The target is an (S)-ureidoglycine aminohydrolase cupin domain-containing protein from Microbacteriaceae.

Target sequence: MIDSTLRTAALALQLTFDPVATEQVVDGTPQTGYAELEPLGAGEVGVWEMTAGAMSDTEVDELFIVIAGSAEVEFVDTGEKVAYGVGDIGRLHAGQRTIWRVADRIRKVYITPPAR

Starting nanobody, numbered sequentially along its chain: EVQLLESGGGLVQPGGSLRLSCAASGFPLGGQAMSWVRQAPGKGPEWVSGIRGSGSDTYYADSVQGRFTISRDNSKNTLYLQMNSLRAEDTAVYYCARLKSQGRYYDWGNVAAWSRGQGTLVTVSS

Predicted structure:
């Protein structure tokens, strides 16, 4: 919870990492971690990180801001590839199939709509 | 290392109550979306209840709505499931589960998105 009189240091936040499921690994041994920080109305604000490697995913509606590192995201259905670095804002739509390719790490603050 | 250890299962008569506990270690429970998943003998896993990693919003399968209550105590790193008005069809192994980070999408009923603990057996029988 983010108190109005305090702040959360999203860059320094310790995350618990899990290996990417074997069927989603595209390259290397990527891991991901997250923390849900604050409900905003029915939506959610949190932090997410991926380590070096490549993974496939099916996305949800999300807006994110990259706060550390970088990644290339390939949108499989259109063939488009987008590079994200610190300060970039990205938008993902539910059902998009992606491949995330990370050379070192990427950490993002994300905003998602309420769970269904 | 990440571990989830369920306890509190046992034999109970129909109409009875049980409280399940799940001790989490290796990670802070706060910030993690959590669920209870159950698996009855000879059946596939079924999502039962979930709680958001932030705030206190809770969610329930129709089969348990009004009878079960999920809660957590982040200071004790423990998740709970209070089960009231138990029925024979509630007999199952109950698993504490943490949402996998690549599955941030909350399709609560998608059991593959949940990383389960060891489970605790609940038997509802006269």
């Amino acid at each position: 919870m983010i108190d109005s009189t305090l702040r959360t240091a999203a860059l320094a936040l310790q995350l618990t990492f899990d290996p990417v499921a074997t069927e989603q690994v595209v390259d290397g041994t990527p891991q991901t971690g997250y923390a849900e920080l604050e409900p905003l109305g029915a939506g959610e604000v949190g932090v997410w990180e991926m380590t070096a490697g490549a993974m496939s995913d099916t996305e949800v509606d999300e807006l994110f801001i990259v706060i550390a590192g970088s990644a290339e995201v390939e949108f499989v259905d259109t063939g488009e590839k987008v590079a994200y670095g610190v300060g970039d804002i990205g938008r993902l739509h539910a059902g998009q199939r992606t491949i995330w390719r990370v050379a070192d790490r990427i950490r993002k603050v994300y905003i998602t709509p309420p769970a269904r | 290392e990440v571990q989830l250890l369920e306890s509190g299962g046992g034999l109970v008569q129909p109409g009875g109550s049980l409280r399940l506990s799940c001790a989490a270690s290796g990670f802070p429970l706060g910030g993690q979306a959590m669920s209870w998943v159950r698996q009855a003998p000879g059946k596939g896993p079924e999502w039962v209840s979930g709680i958001r990693g932030s705030g206190s919003d809770t969610y329930y399968a129709d089969s348990v709505q009004g009878r079960f209550t999920i809660s957590r105590d982040n200071s004790k790193n423990t998740l709970y499931l209070q089960m009231n008005s138990l029925r024979a069809e509630d007999t199952a192994v109950y698993y504490c589960a943490r949402l996998k980070s690549q599955g941030r999408y909350y399709d609560w009923g998608n059991v593959a998105a949940w990383s389960r603990g060891q489970g605790t057996l609940v038997t509802v029988s006269s």

All structures and binding effects described here are computed predictions, not measurements.

Is binding gained or reduced with S54Y/G55P/Y105N/Y106V in the binder?

Prediction: Reduced. In CDR2, Y54 trades serine's hydrogen bond to target E44 for one to E38, and P55 rests against target P39. In CDR3, N105 still meets target V60, but V106 loses tyrosine's hydrogen bond to target E36. The pose shifts too, making blame hard to assign. The starting sequence remains the working design.

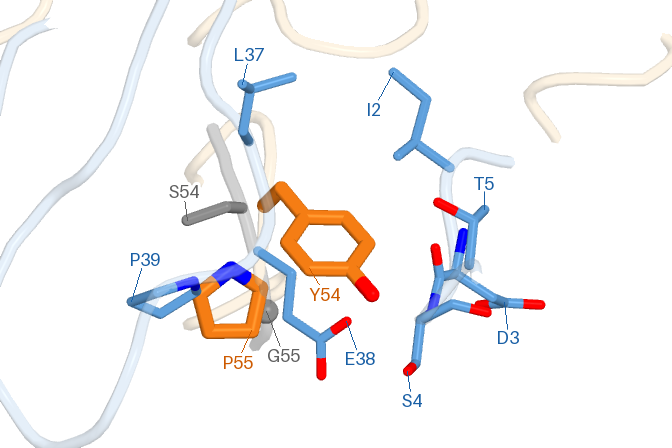
S54Y/G55P near target L37, E38 and P39, with old side chains gray, new ones orange and target residues blue. Only one of the repeated predictions is pictured each time, with dashes for its possible hydrogen bonds; the discussion ignores those that don't recur across predictions.

Would you expect R98S/R104F to help this binder engage the target?

Prediction: No, it should hinder engagement severely. In CDR3, R98 forms a salt bridge with target D18, while R104 pairs with target E62 and lies against W48 and Y110. The mutations remove both positive charges, a plausible cause, though no reliable pose emerges to confirm it. We discard both.

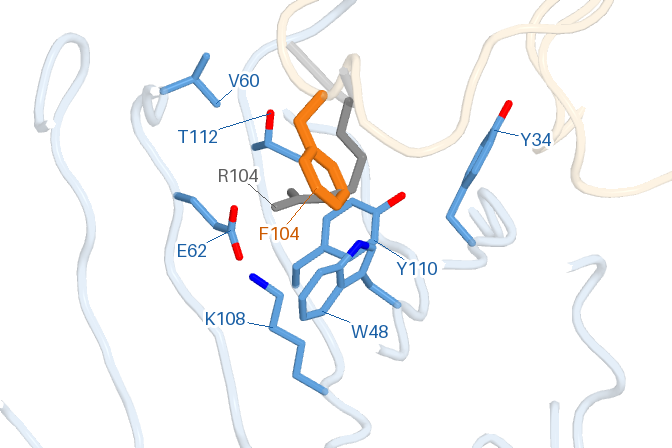
R104F with target W48, E62, K108 and Y110.

Is this a worse binder after G31L/Q102N/Y106R/W108F than the working design is?

Prediction: No, it binds about the same. In CDR1, L31 adds contact with target A35. In CDR3, N102 gains a backbone hydrogen bond to target W48, and F108 gains one to target R116. R106 gives up the bond to target E36 and leans on V60. Gains and losses may cancel, and nothing is carried forward.

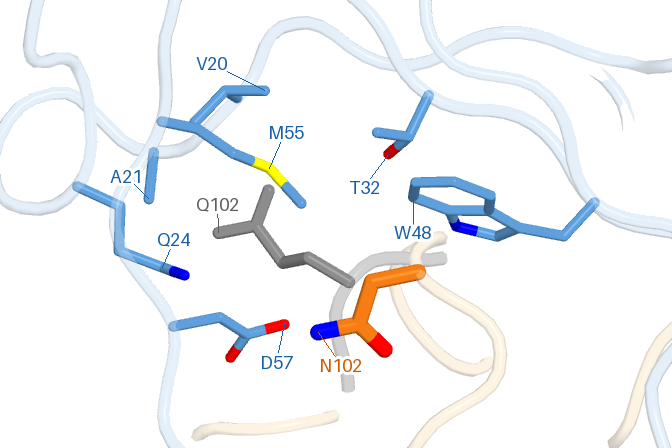
Q102N among target T32, W48, M55 and D57.

Does F27L/A33D strengthen binding or weaken it?

Prediction: It weakens it. In CDR1, L27 keeps the contact with target T16, and D33 keeps the backbone bond to target Y34. However, the new carboxylate sits near target E36, where repulsion is likely. Binder R52 and L99 also lose hydrogen bonds, and the working design stands.

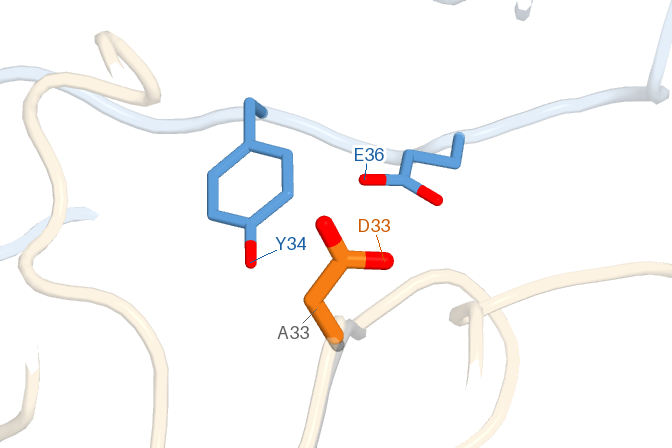
A33D beside target Y34 and E36.

Should G31A/S101A help the binder engage?

Prediction: No, engagement seems unaffected. Binder A31 adds a methyl group against target A35, while A101 in CDR3 loses serine's hydrogen bonds to target T32 and most of its contact with Y34. Either those interactions matter little or the new packing offsets them. Neither mutation is kept.

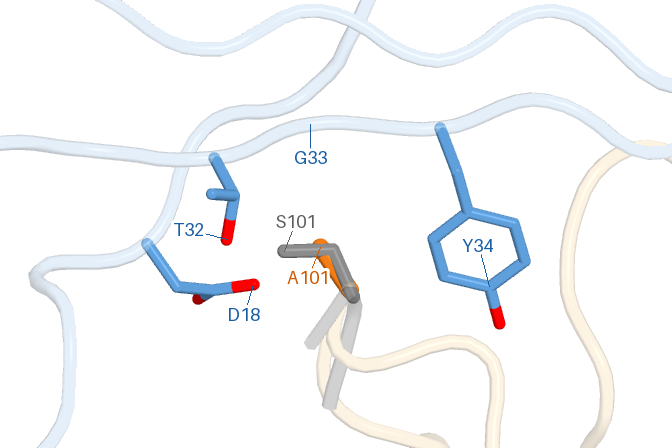
S101A near target D18, T32 and Y34.

Does R104W/Y106R leave a worse binder than the working design?

Prediction: No, it binds better. The pose shifts, and W104 hydrogen-bonds to target E44 in place of arginine's contacts with target W48, Y110 and E62. At binder position 106, the bond to target E36 gives way to packing against V60. The old R104 sits close to the positive target K108, so relief of repulsion may outweigh the lost salt bridge, although neither mutation is tested alone. This becomes the working design.

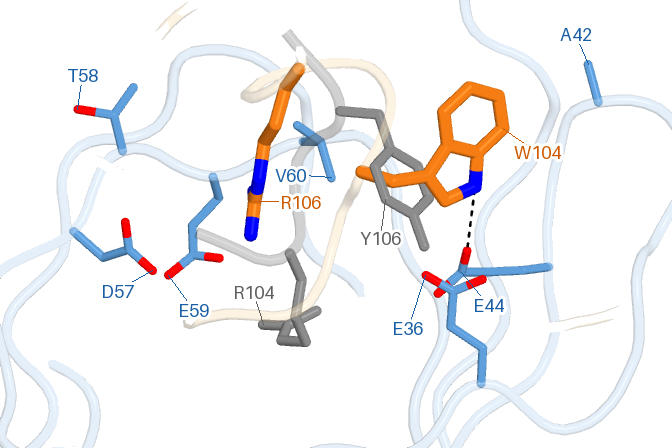
R104W/Y106R, with the old binder laid onto the new pose, near target E36, E44 and V60.

Is binding gained or lost with Q32S/R52F?

Prediction: Lost, by a wide margin. Q32 in CDR1 lies against target Y34 and bonds to its backbone. R52 in CDR2 forms a salt bridge with target E44 and bonds to the backbone of G43. The mutant has no dependable pose, but serine's short reach and phenylalanine's lack of charge are plausible causes. Both are dropped.

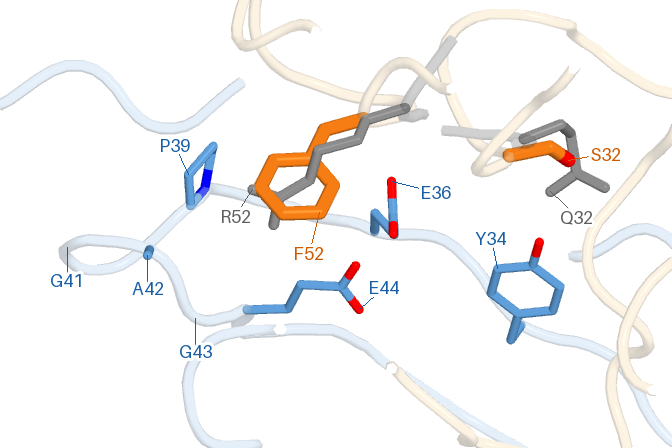
Q32S/R52F with target Y34, G43 and E44.

Would you expect P28Q/G31V/R52Y/L99W to aid engagement?

Prediction: No, it should hinder it greatly. Binder Y52 still hydrogen-bonds to target E44 but cannot form a salt bridge. In CDR3, W99 presses against target Y34 and loses the backbone bond to it as the pose moves. These losses may outweigh V31's new contact with target A35, while Q28 in CDR1 finds no stable partner. We keep the working design.

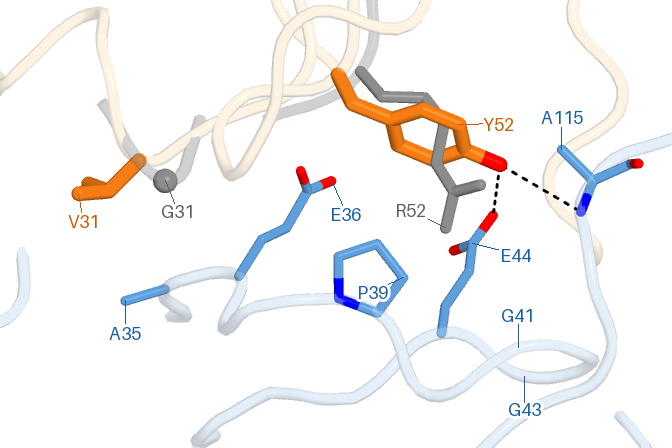
G31V/R52Y near target A35, E36, E44 and A115.

Is the binder worse with P28T/G31N/R52G/L99K than the working design is?

Prediction: Yes, it binds worse. Binder K99 preserves the backbone bond to target Y34, N31 reaches target A35, and T28 makes no lasting contact. Glycine at binder position 52 gives up arginine's hold on target P39, G43 and E44, and the pose changes. That loss is the likeliest cause, and the set is rejected.

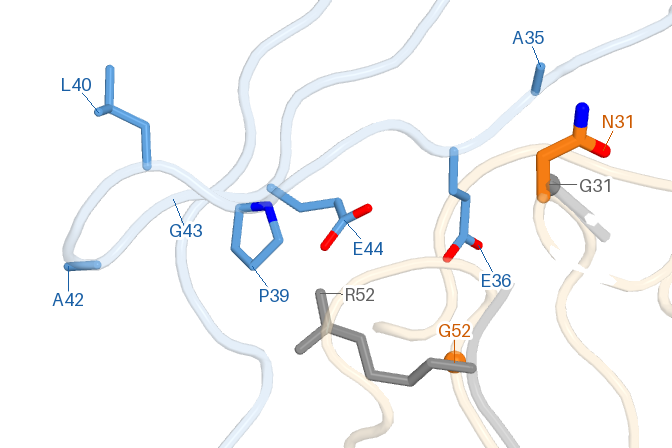
G31N/R52G near target A35, P39, G43 and E44.

Does binding rise or fall with G31L/Q102N?

Prediction: It falls. In the working design, Q102 nestles against target Y34, W48 and Y110 and hydrogen-bonds to E62 and K108. The shorter N102 only grazes the target in an altered pose, while L31 again meets target A35. Both mutations appear in an earlier neutral design, but there Q102 has little contact to lose, which may explain the difference. Neither is retained.

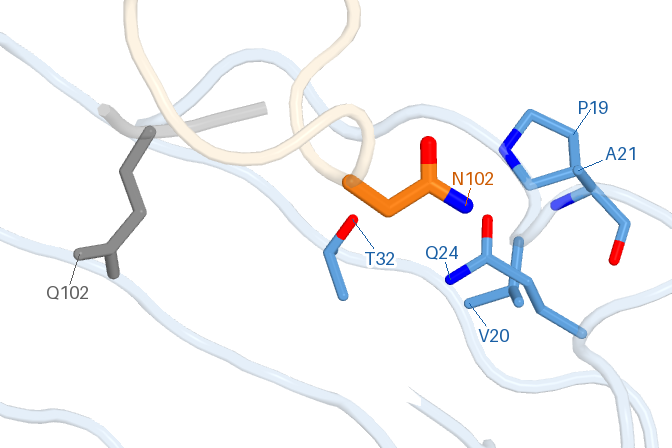
Q102N, with the old binder laid onto the new pose, near target V20, A21, Q24 and T32.

Is G55F/L99W likely to help the binder engage?

Prediction: No, it should hinder engagement badly. Binder position 55 has no stable target contact before or after, and W99 retains leucine's backbone bond to target Y34. The contacts do not explain this result. The pair is set aside.

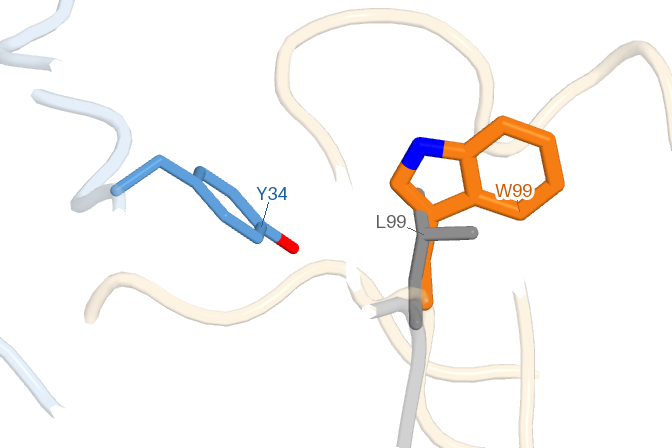
L99W beside target Y34.

Does G53A/S54R/K100R/R106L make a poorer binder than the working design?

Prediction: Yes, it binds far worse. In CDR2, A53 adds packing against target E36, while R54 gains a salt bridge to target E38 but loses its backbone bond to E36. In CDR3, R100 loosens the contact with target D18, and L106 touches target A115 instead of V60. The new charge pair apparently cannot make up for the rearranged pose, so we keep none of these.

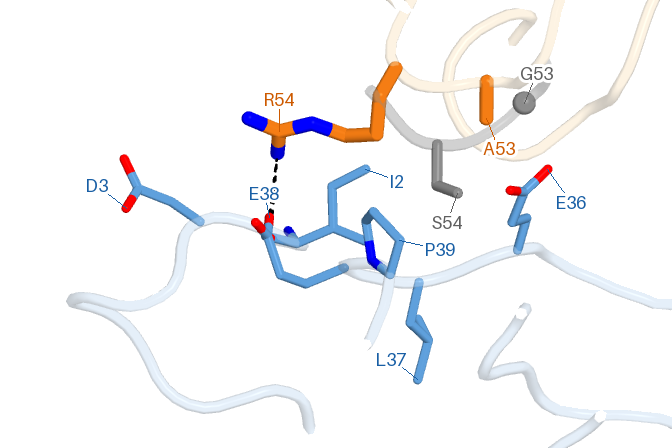
G53A/S54R along target E36, L37, E38 and P39.

Is binding gained or reduced with F27L/G53A?

Prediction: Reduced. Binder L27 still touches target T16, but A53 sits against target E36 without glycine's backbone bond to it. Binder R52 also switches its salt bridge from target E44 to E36. Perhaps even a methyl group crowds this part of CDR2, though F27L may share the blame. The working design is unchanged.

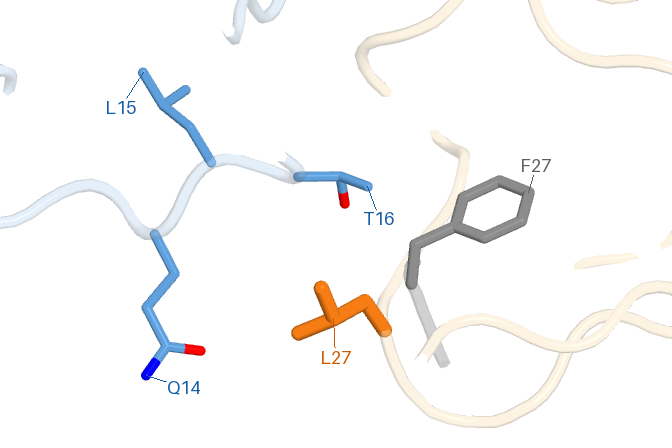
F27L beside target Q14, L15 and T16.

Would you expect better engagement from G31L/K100N?

Prediction: No, it should be poorer. Binder L31 keeps the backbone bond to target E36 and adds contact with A35, while N100 still touches target D18 in a shifted pose. Removing a positive charge beside that aspartate may cost some attraction, but the contacts offer no clear explanation. We leave both behind.

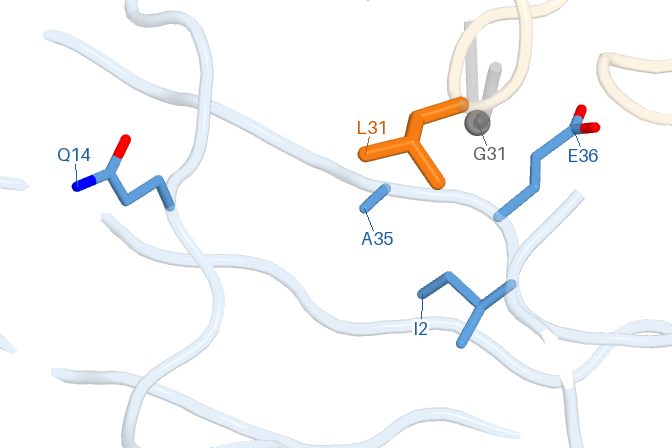
G31L near target A35 and E36.

Is this a weaker binder after Q102I/Y105K than the working design is?

Prediction: No, it binds about the same. Binder I102 loses the hydrogen bonds to target E62 and K108 yet stays against Y34 and W48. K105 gives up tyrosine's contact with target A115. Compared with asparagine at binder position 102, isoleucine suggests that covering the aromatic surface matters more here than polar bonds. The working design stays.

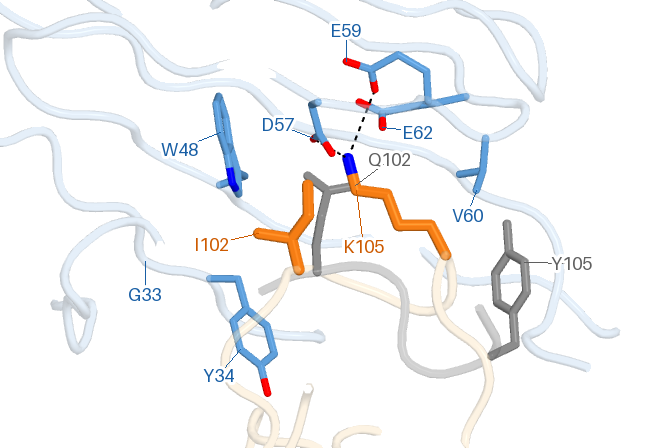
Q102I/Y105K among target Y34, W48, V60 and E62.

Does R52S/S54T increase binding or decrease it?

Prediction: It decreases it. Binder S52, short and uncharged, loses the salt bridge to target E44 and only brushes E36. T54 lies against target L37 and E38 but lacks the backbone bond to E36, and the pose moves. CDR2 seems less well anchored, and neither mutation goes forward.

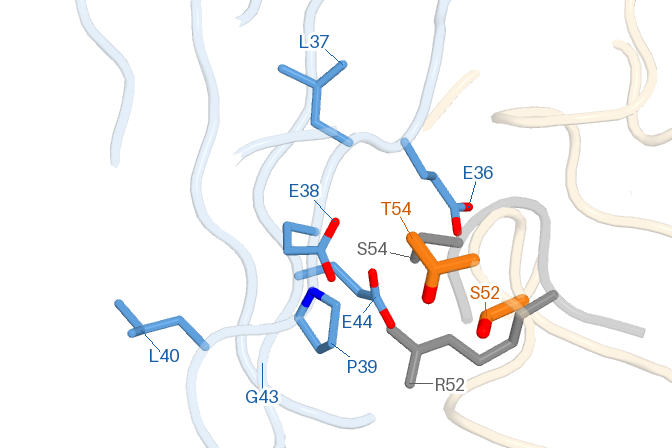
R52S/S54T near target E36, L37, E38 and E44.

Should R52L/Y105L help this binder hold the target?

Prediction: No, it should hinder it sharply. Binder L52 sets a hydrocarbon against target E44 where arginine offers a complementary charge, and L105 loses touch with target A115. As the pose shifts, binder Q102 also lets go of target Y34, E62 and Y110, so the damage may spread beyond the mutated sites. Both are discarded.

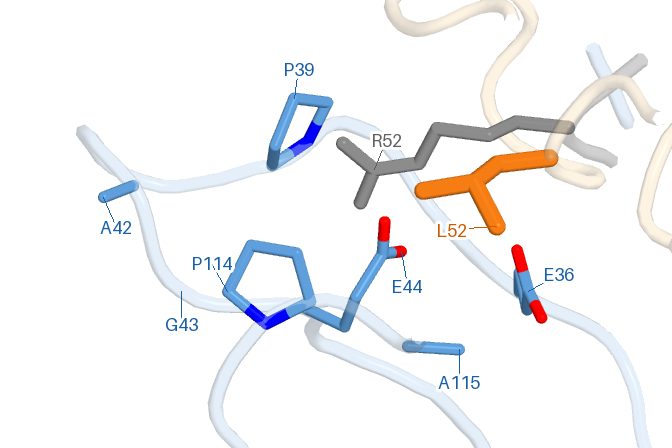
R52L near target P39, G43 and E44.

Is the binder worse after P28T/G31Q/S101G/G103P than the working design is?

Prediction: No, it binds better. Where binder S101 only skims target Y34, G101 makes backbone hydrogen bonds to target D18, T32 and W48. Binder position 103, previously without a stable partner, now sets a proline ring against target Y34 and Y110, and W104 settles onto target W48 and V60. Flexible glycine and rigid proline may together help CDR3 fit this aromatic patch.

In CDR1, Q31 adds contact with target A35, while T28 stays clear. The new pose costs binder F27 its contact with target T16, and binder Q102 its packing against target Y34 and W48. No single mutation can take the credit, and all four are kept.

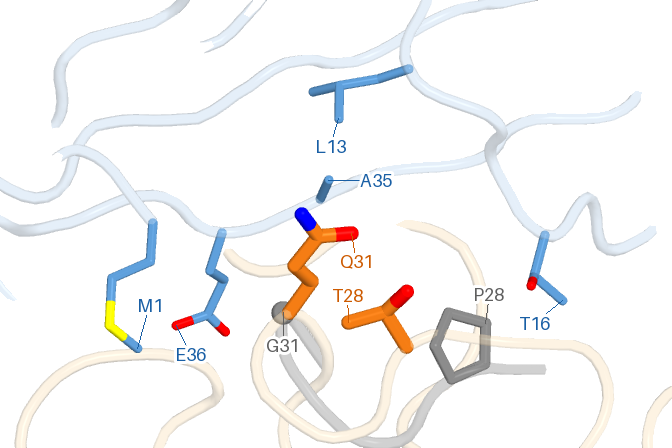
P28T/G31Q near target T16, A35 and E36.

The best design overall thus carries P28T/G31Q/S101G/G103P/R104W/Y106R. It is predicted to bind far better than the starting nanobody, with moderate confidence in the modelled interface.

Final sequence: EVQLLESGGGLVQPGGSLRLSCAASGFTLGQQAMSWVRQAPGKGPEWVSGIRGSGSDTYYADSVQGRFTISRDNSKNTLYLQMNSLRAEDTAVYYCARLKGQPWYRDWGNVAAWSRGQGTLVTVSS

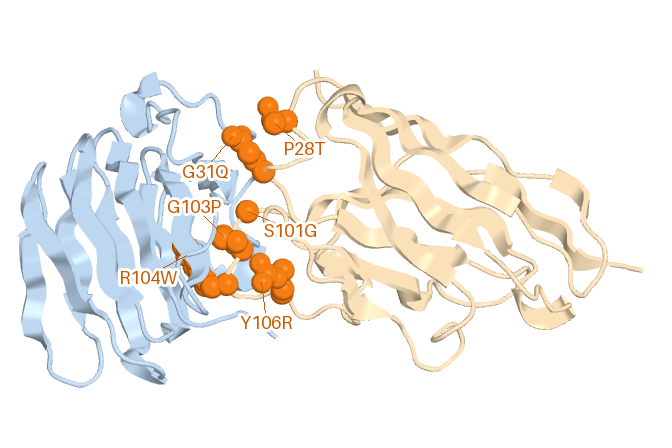
The final complex, with the target pale blue, the binder pale orange and side chains that differ from the start as orange spheres.

What, then, does this target want from a binder? The predictions favor a backbone that hydrogen-bonds to target Y34 and E36 through binder positions 31, 33, 53, 54 and 99, supported by the side chain of Q32. They favor positive partners for the target's acids: binder R52 and R106 pair with target E44 in the final model, and binder R98 pairs with target D18, with binder K100 alongside. In CDR3 they favor glycine at 101, proline at 103 and tryptophan at 104, the two rings covering target Y34, W48, V60 and Y110.

The predictions argue against replacing binder R52, since every design that does so fares worse. They also disfavor an acid at binder position 33, alanine at 53 and tryptophan at 99. Each of these is tested only alongside other mutations, so each warning remains an inference.